Fitting an antibody to a bacterial cytoplasmic protein

The surface this antibody Fv covers on its target, a bacterial cytoplasmic protein, consists mostly of loops, where acidic side chains lie among aromatic and aliphatic ones. All structures and binding changes here are computed predictions, not observations.

Target: MINHFEEAHRFSRFNRKSLESDSTCGCFYCIEIYHPEKIDDWADEDENTAICPYCGIDSVIGESSGYPITKEFLKSMHEVWF

Starting binder: VH: EVKLEESGGGLVQPGRSMKLSCVASGFDFSEKWMNWVRQSPEKGLEWIAQILNYLKNYETYYSDSVKGRFTISRDDSKSSVYLQMKNLRSEDMGIYYCTWLRVLSQNWGQGTSVTVSS VL: DVVMTQTPLSLPVSLGDQASISCRSSQSLLRGSFYNYLHWYLQKPGQSPKLLIHRASYRASGVPDRFSGSGSGTDFTLKISRVEAEDLGVYFCSQFLVHPYTFGGGTKLELK

Predicted starting complex, target first:
């Protein structure tokens, strides 16, 4: 499902507002799943893009993306994007 | 305010051992992947070691130049990361930084100086 | 290993000059045909490195717009449109995506 994994990437940018209303997010670099409250660093002058609290990569997507936040999905995204 | 403070450096003879410490504050240290980076006039900036967090079972990685001689460790209850250096060589001389490397911002301390002199 | 090669090693300038620094990586830093995970740092005398540009072309917070980054894949450039005294120091490119993490050898920006 290359299209899903490629399309999901847009939800890793400028995602602060959507993540603040989510209960689940995941990082497709380090493949960890957690509550967005763990995020303590944000990209850009407006601080709108999440940085993974563990690995430090701008590769976080939340459940509000409409994509499954599972280790399997995140691993597949990893293979496309990393 | 994010703060990283390295210590434990100094003068050491070749073949001897030294342990560096780094104390962190102002962020959730236990969650972060931590690194040591050294800087020398001859080699510039050189990544040395990384230790992952508890979710990754504290897995460690080393550059080939220090593998087998250096050990990175952490104590999350003290918000500290350590570098045990054994069998020091002249090429290990430099300023050692602990750091949480990340895409948008790097938090670096001021470093601790290691001089290896016979 | 991803080898990072910077040129020039030394770049003498007058204040107000345009400056251009090159970094080549031995492997592509482009991921998924989208982002280049190449970062630029400035280290001023007596200080630790400070991030200038992340992901090849995005300025870090607080970095003046006279700094710009460009390039893709294996070839990257940092430009300073009008050098100021505060810009003097050593510039490093870097990657933290693939172990071992690696830095360029540095480019010293200095007054003529």
């Amino acid at each position: 499902m290359i299209n899903h994994f490629e399309e999901a990437h847009r939800f890793s940018r400028f995602n602060r507002k959507s993540l603040e209303s989510d209960s689940t997010c995941g990082c497709f670099y380090c493949i960890e799943i957690y509550h967005p409250e763990k995020i303590d660093d944000w990209a850009d002058e407006d601080e709108n893009t999440a940085i993974c609290p563990y690995c430090g990569i701008d590769s976080v997507i939340g459940e509000s993306s409409g994509y499954p936040i599972t280790k399997e999905f995140l691993k597949s995204m990893h293979e496309v994007w990393f | 305010e994010v703060k990283l403070e390295e210590s434990g450096g100094g003068l050491v003879q070749p073949g001897r051992s030294m342990k560096l410490s780094c104390v962190a504050s102002g962020f959730d240290f236990s969650e972060k992947w931590m690194n040591w980076v050294r800087q020398s006039p001859e080699k510039g900036l050189e990544w040395i070691a990384q230790i992952l967090n508890y979710l990754k079972n504290y897995e460690t990685y080393y550059s080939d130049s220090v593998k087998g001689r250096f050990t990175i460790s952490r104590d999350d209850s003290k918000s500290s990361v350590y570098l045990q250096m054994k069998n020091l060589r002249s090429e290990d001389m430099g300023i050692y930084y602990c750091t949480w490397l990340r895409v948008l911002s790097q938090n670096w301390g001021q470093g601790t100086s290691v001089t290896v002199s016979s | 290993d991803v080898v990072m090669t910077q040129t020039p090693l030394s770049l003498p300038v007058s204040l107000g000059d345009q400056a251009s620094i090159s970094c080549r990586s031995s492997q592509s830093l482009l991921r998924g045909s989208f982002y280049n995970y190449l970062h630029w740092y400035l280290q001023k005398p007596g200080q630790s490195p400070k991030l200038l540009i992340h992901r090849a072309s995005y300025r870090a917070s607080g970095v003046p717009d006279r700094f710009s980054g460009s390039g893709s894949g294996t070839d990257f450039t940092l430009k300073i449109s009008r050098v100021e005294a505060e810009d003097l120091g050593v510039y490093f490119c870097s990657q933290f995506l693939v172990h071992p993490y690696t830095f360029g050898g540095g480019t010293k920006l200095e007054l003529k």

Numbering runs sequentially along each chain. Binder residues are marked heavy or light; all others belong to the target. The reference is the best design so far, initially the starting binder.

Problem. Light Phe96, in CDR-L3, grazes Tyr29. Does Phe96Leu favor or disfavor binding?

Solution. It is predicted to do neither, so the reference stays. Leucine also grazes Tyr29, suggesting that the ring contributes little.

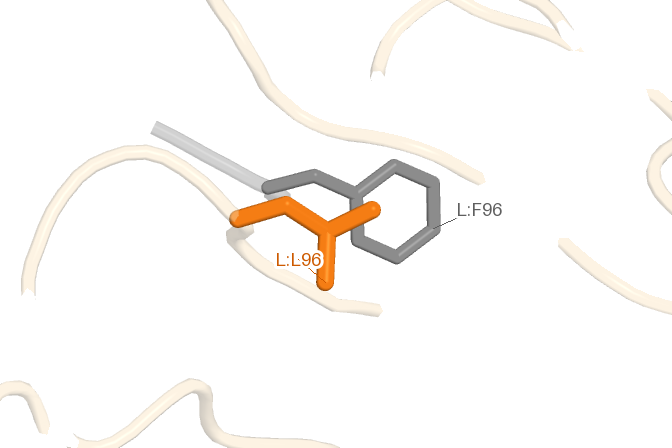
Light Phe96Leu, with the old side chain gray and the new orange; target residues, blue in close-ups, are too distant to appear here. Dashes in these pictures mark polar contacts in a single prediction; the text counts only contacts that most of the models share.

Problem. Heavy Asn53, in CDR-H2, brushes Tyr54, while light Tyr35, in CDR-L1, rests against His9 and Arg13. Following heavy Asn53Gly/light Tyr35Asn, how does binding compare with the reference?

Solution. Predicted binding is comparable, and neither substitution is kept. Glycine makes no steady contact, and the new asparagine only skims His9 and Asp58. Both original side chains seem dispensable, though their effects could offset each other.

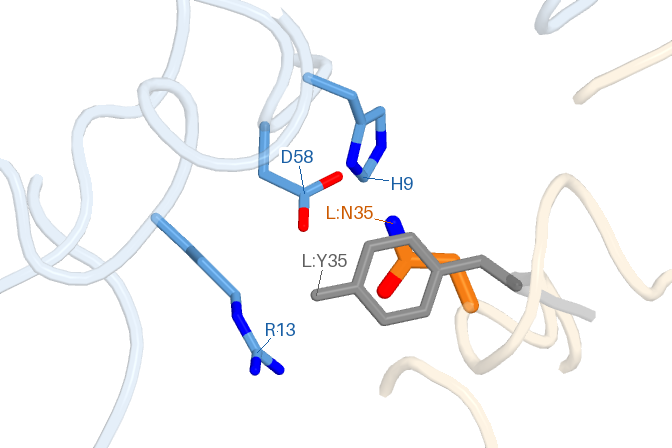
Light Tyr35Asn with target His9, Arg13 and Asp58.

Problem. Heavy Leu104, in CDR-H3, lies against Ala43 and Ile51. Does Leu104Thr damage binding?

Solution. It doesn't; predicted binding improves, and this design becomes the reference. Threonine touches the same residues, so contacts alone do not explain the gain. A smaller, polar side chain may suit the nearby Asp41 and Asp44.

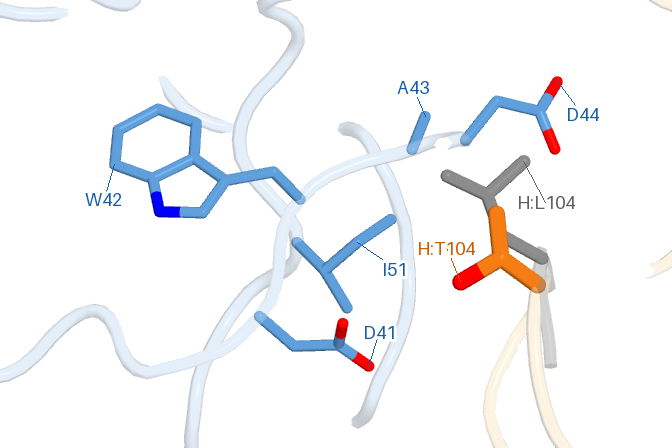
Heavy Leu104Thr with target Asp41, Trp42, Ala43, Asp44 and Ile51.

Problem. Light Tyr37, in CDR-L1, leans on Asp58 and hydrogen-bonds to it. True or false: Tyr37Phe would favor binding.

Solution. False; it is predicted to disfavor binding. The ring now meets Ile57 and Phe82 but has no hydroxyl for Asp58, and light Leu97 loses hold of Tyr29. The tyrosine's hydrogen bond probably helps seat the light chain.

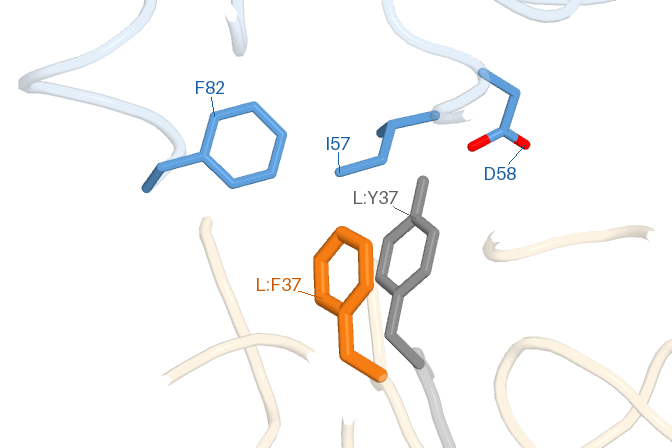
Light Tyr37Phe with target Ile57, Asp58 and Phe82.

Problem. The reference retains light Tyr37 and its bond to Asp58. In what direction, if any, would Tyr37Glu move binding?

Solution. Sharply downward, in the prediction. Glutamate scarcely reaches Ile57, the binder shifts, and heavy Trp33 loses its packing against Cys30 and Tyr54. Repulsion from Asp58 plausibly compounds the loss of ring and hydroxyl.

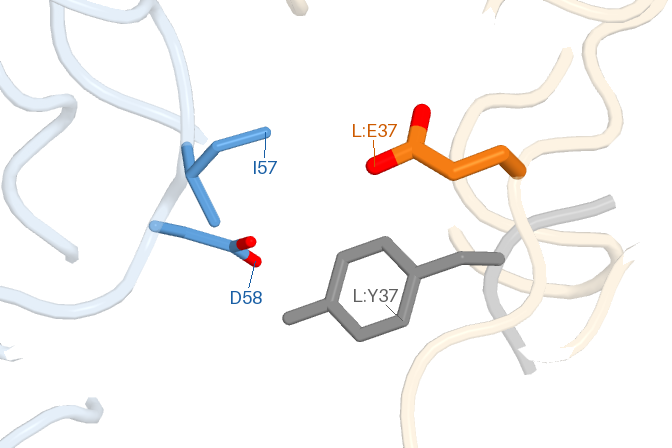
Light Tyr37Glu with target Ile57 and Asp58.

Problem. Light Tyr37Val puts a short, branched side chain in place of that same partner of Asp58. Does it favor or disfavor binding?

Solution. It strongly disfavors predicted binding, and tyrosine stays. No reliable arrangement of the complex emerges, so we cannot read contacts. Together, these substitutions suggest that both the ring's reach and its hydroxyl matter.

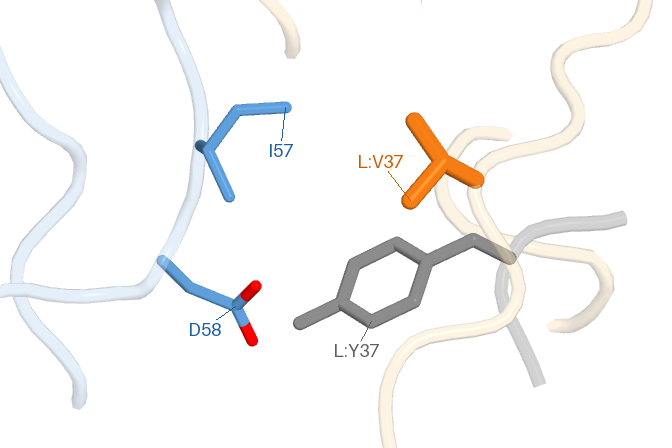
Light Tyr37Val with target Ile57 and Asp58.

Problem. In the reference, now carrying heavy Thr104, light Phe96 sits against Ile57. Following light Phe96Leu, how does binding compare?

Solution. This design is predicted to bind better and becomes the reference. Leucine makes no steady target contact, leaving the gain unexplained. Since the same substitution was neutral earlier, its effect may depend on the residue at heavy 104.

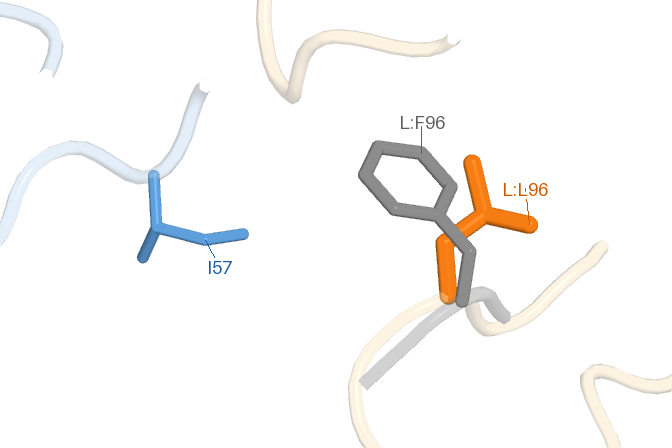
Light Phe96Leu with target Ile57.

Problem. Heavy Gln106, in CDR-H3, has no lasting contact with the target. Does Gln106Asp damage binding?

Solution. It does; predicted binding suffers greatly. Aspartate makes no steady contact either. Elsewhere, heavy Arg102 gains a salt bridge to Asp40, while heavy Trp33 loses Tyr29 and light Tyr35 loses Asp44. The cause is unclear, but added negative charge may disturb the loop or repel this acidic surface.

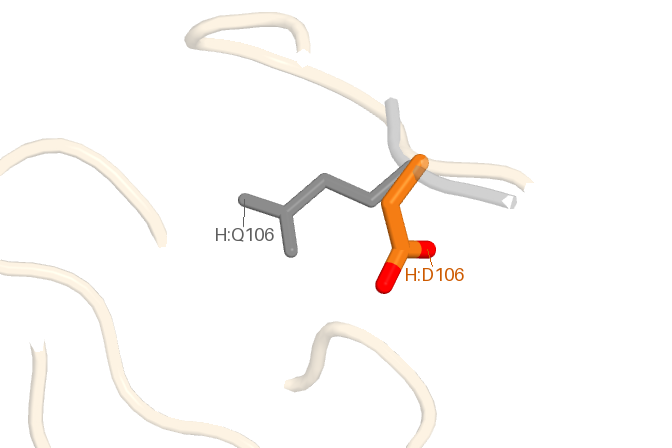
Heavy Gln106Asp, with no target residue near enough to draw.

Problem. Heavy Lys56, in CDR-H2, lies along Cys30 and Glu32, hydrogen-bonding to the former's backbone and forming a salt bridge with the latter. True or false: Lys56Gln would favor binding.

Solution. False; modelled binding weakens. Glutamine keeps the backbone bond and still touches Glu32, but cannot form the salt bridge. That loss is the likely cost, even though heavy Glu31 gains a bridge to Lys38.

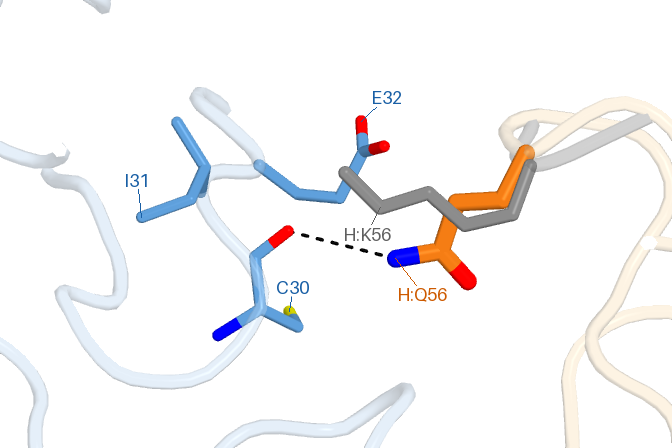
Heavy Lys56Gln with target Cys30, Ile31 and Glu32.

Problem. Light Arg55, in CDR-L2, forms salt bridges with Asp44 and Asp58. Which way, if any, would Arg55Ile move binding?

Solution. Far downward, as computed. Isoleucine merely brushes Ala43, and heavy Lys32 loses its bond to the Pro53 backbone. New polar contacts elsewhere apparently cannot make up for depriving both aspartates of their positive partner.

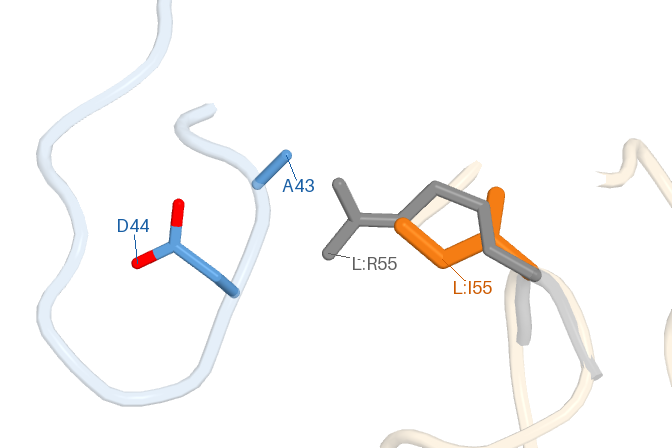
Light Arg55Ile, with the old binder laid onto the new pose, beside target Ala43 and Asp44.

Problem. Heavy Leu55, in CDR-H2, rests on Glu32 and Tyr54; light Gly32, in CDR-L1, skims His9 and Trp81. Does heavy Leu55Met/light Gly32Ser favor or disfavor binding?

Solution. It is predicted to disfavor binding. Methionine keeps leucine's partners and serine settles against His9, so the contacts offer no clear explanation. Neither substitution can be blamed alone.

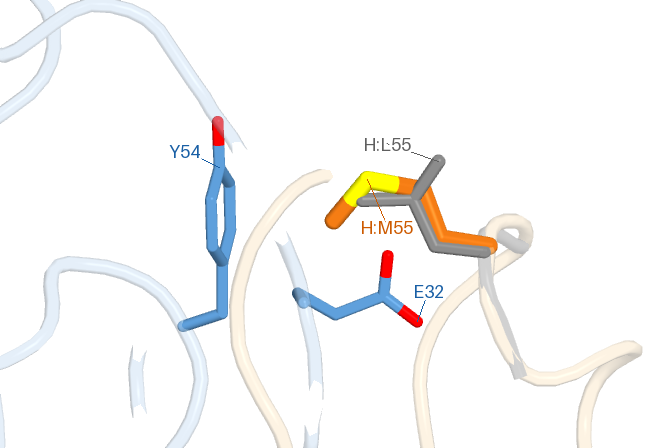
Heavy Leu55Met with target Glu32 and Tyr54.

Problem. Heavy Val103, in CDR-H3, contacts Ile57 and Asp58 and shares a backbone hydrogen bond with Gly56. Following Val103Leu, how does binding compare with the reference?

Solution. It is expected to be comparable, and valine stays. Leucine meets Ile51 and Asp58 while keeping the Gly56 bond. Because that bond uses only backbone atoms, it plausibly tolerates a modest side-chain change.

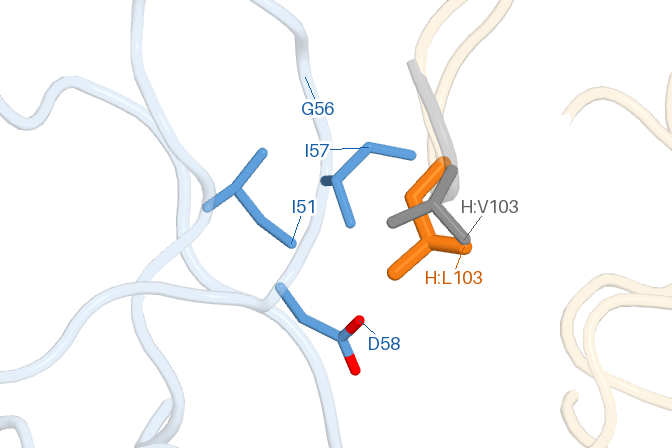
Heavy Val103Leu with target Ile51, Gly56, Ile57 and Asp58.

Problem. Return to heavy Leu55, against Glu32 and Tyr54. Does Leu55Thr damage binding?

Solution. It doesn't; predicted binding is stable, and the reference is unchanged. Threonine hydrogen-bonds to Glu32, and heavy Glu31 pairs with Lys38. These polar gains may balance the lost packing.

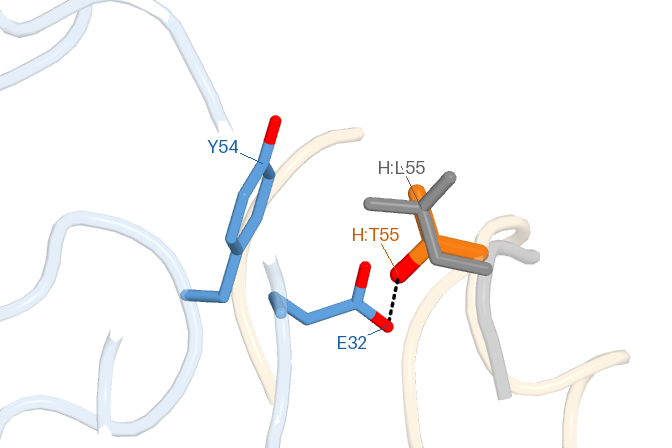
Heavy Leu55Thr with target Glu32 and Tyr54.

Problem. Heavy Ser105, in CDR-H3, just reaches Asp41, and light Tyr35 now hydrogen-bonds to Asp44. True or false: heavy Ser105Lys/light Tyr35Thr would favor binding.

Solution. True, by prediction, and both substitutions enter the reference. Lysine lies against Asp41 and forms a salt bridge with it, while threonine gives up the Asp44 bond and grazes Asp58. The new charge pair is a plausible cause, but no design isolates it.

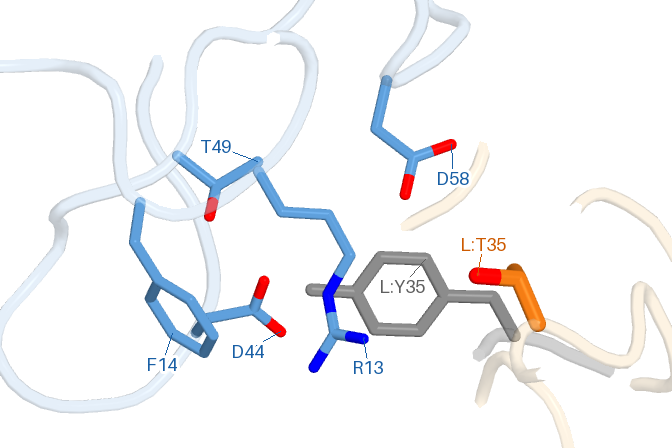
Light Tyr35Thr with target Arg13, Phe14, Asp44, Thr49 and Asp58.

Problem. Heavy Asn53 still makes only glancing contact with Tyr54. In what direction, if any, would Asn53Leu move binding?

Solution. Steeply downward, in the model. Leucine packs against Tyr54, but heavy Leu55 loses Glu32 and Tyr54, and heavy Lys56 loses its bond to Cys30. Glycine was tolerated here in a paired design, so hydrophobic bulk probably displaces the neighboring residues.

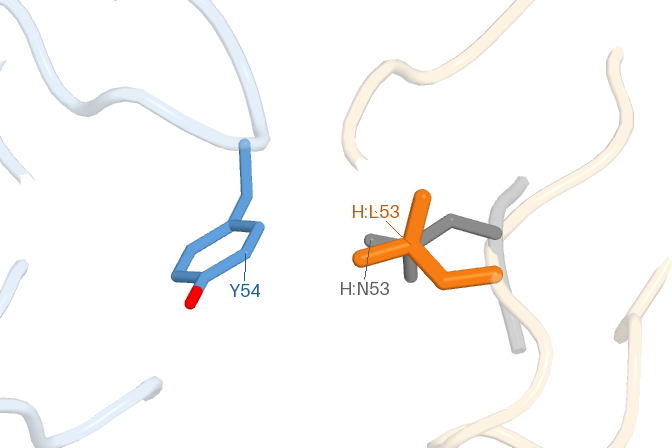
Heavy Asn53Leu with target Tyr54.

Problem. Light Leu97, in CDR-L3, nestles against Tyr29 and Phe82, its backbone hydrogen-bonding to Tyr29. Does Leu97Tyr favor or disfavor binding?

Solution. It is predicted to disfavor binding strongly. The backbone bond survives, but packing against both aromatic residues disappears. The larger, rigid ring probably cannot fit where leucine does.

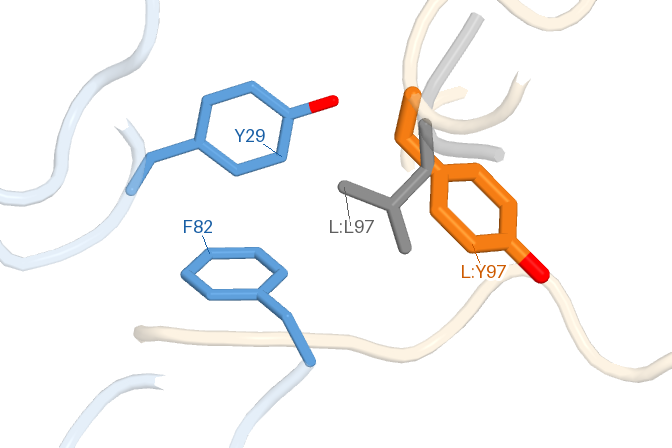
Light Leu97Tyr with target Tyr29 and Phe82.

Problem. Light Arg55 still bridges Asp44 and Asp58. Following Arg55Gln, how does binding compare with the reference?

Solution. Predicted binding is far worse. Glutamine hydrogen-bonds to Asp58 and light Arg59 gains a salt bridge to Glu45, but both original bridges vanish. As isoleucine also fares badly, the position appears to need positive charge.

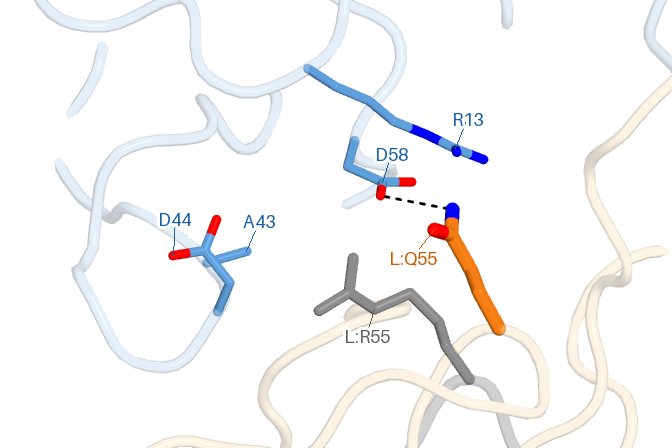
Light Arg55Gln with target Arg13, Ala43, Asp44 and Asp58.

Problem. With heavy Lys105 and light Thr35 in place, heavy Lys56 still holds Cys30 and Glu32. Does heavy Lys56Gln damage binding in this setting?

Solution. It does; predicted binding suffers again. Glutamine touches Glu32 but makes neither the salt bridge nor the Cys30 bond, and heavy Leu55 loses Glu32. The missing bridge is common to both glutamine designs, making it the likelier cause.

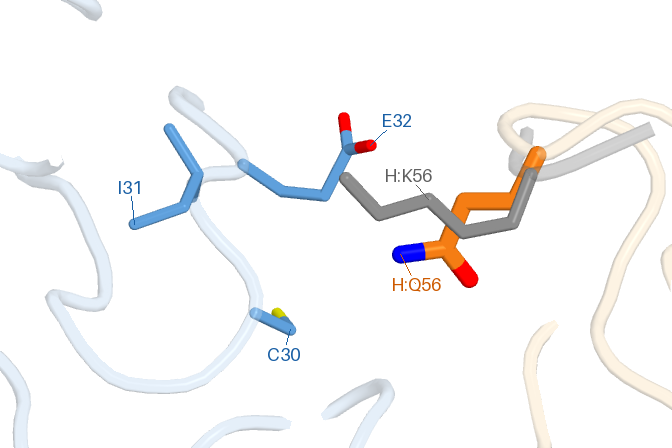
Heavy Lys56Gln with target Cys30, Ile31 and Glu32.

The best design carries heavy Leu104Thr/Ser105Lys and light Tyr35Thr/Phe96Leu. It is predicted to bind far better than the start, with a confidently modelled interface.

Final binder: VH: EVKLEESGGGLVQPGRSMKLSCVASGFDFSEKWMNWVRQSPEKGLEWIAQILNYLKNYETYYSDSVKGRFTISRDDSKSSVYLQMKNLRSEDMGIYYCTWLRVTKQNWGQGTSVTVSS VL: DVVMTQTPLSLPVSLGDQASISCRSSQSLLRGSFTNYLHWYLQKPGQSPKLLIHRASYRASGVPDRFSGSGSGTDFTLKISRVEAEDLGVYFCSQLLVHPYTFGGGTKLELK

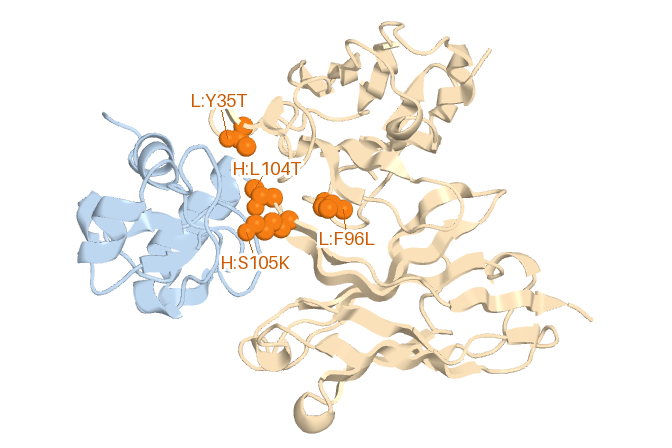
The whole final complex, with the target pale blue, the binder pale orange and side chains that differ from the start as orange spheres.

What does this target want? The predictions favor positive side chains facing its acids: light Arg55 at Asp44 and Asp58, and heavy Lys56 at Glu32. Heavy Lys32 at Asp40 and heavy Arg102 and Lys105 at Asp41 fit that pattern, though none is tested alone. The predictions also favor tyrosine at light 37 for Asp58, leucine at light 97 for Tyr29 and Phe82, and small, polar threonine at heavy 104, together with leucine at light 96.

Heavy Trp33, never varied, covers Cys30, Tyr54 and Cys55. Heavy 103 accepts valine or leucine, and heavy 55 leucine or threonine. The predictions argue against removing the positive charge at light 55 or heavy 56, stripping the hydroxyl or ring from light 37, placing acids at light 37 or heavy 106, and adding bulk at heavy 53 or light 97.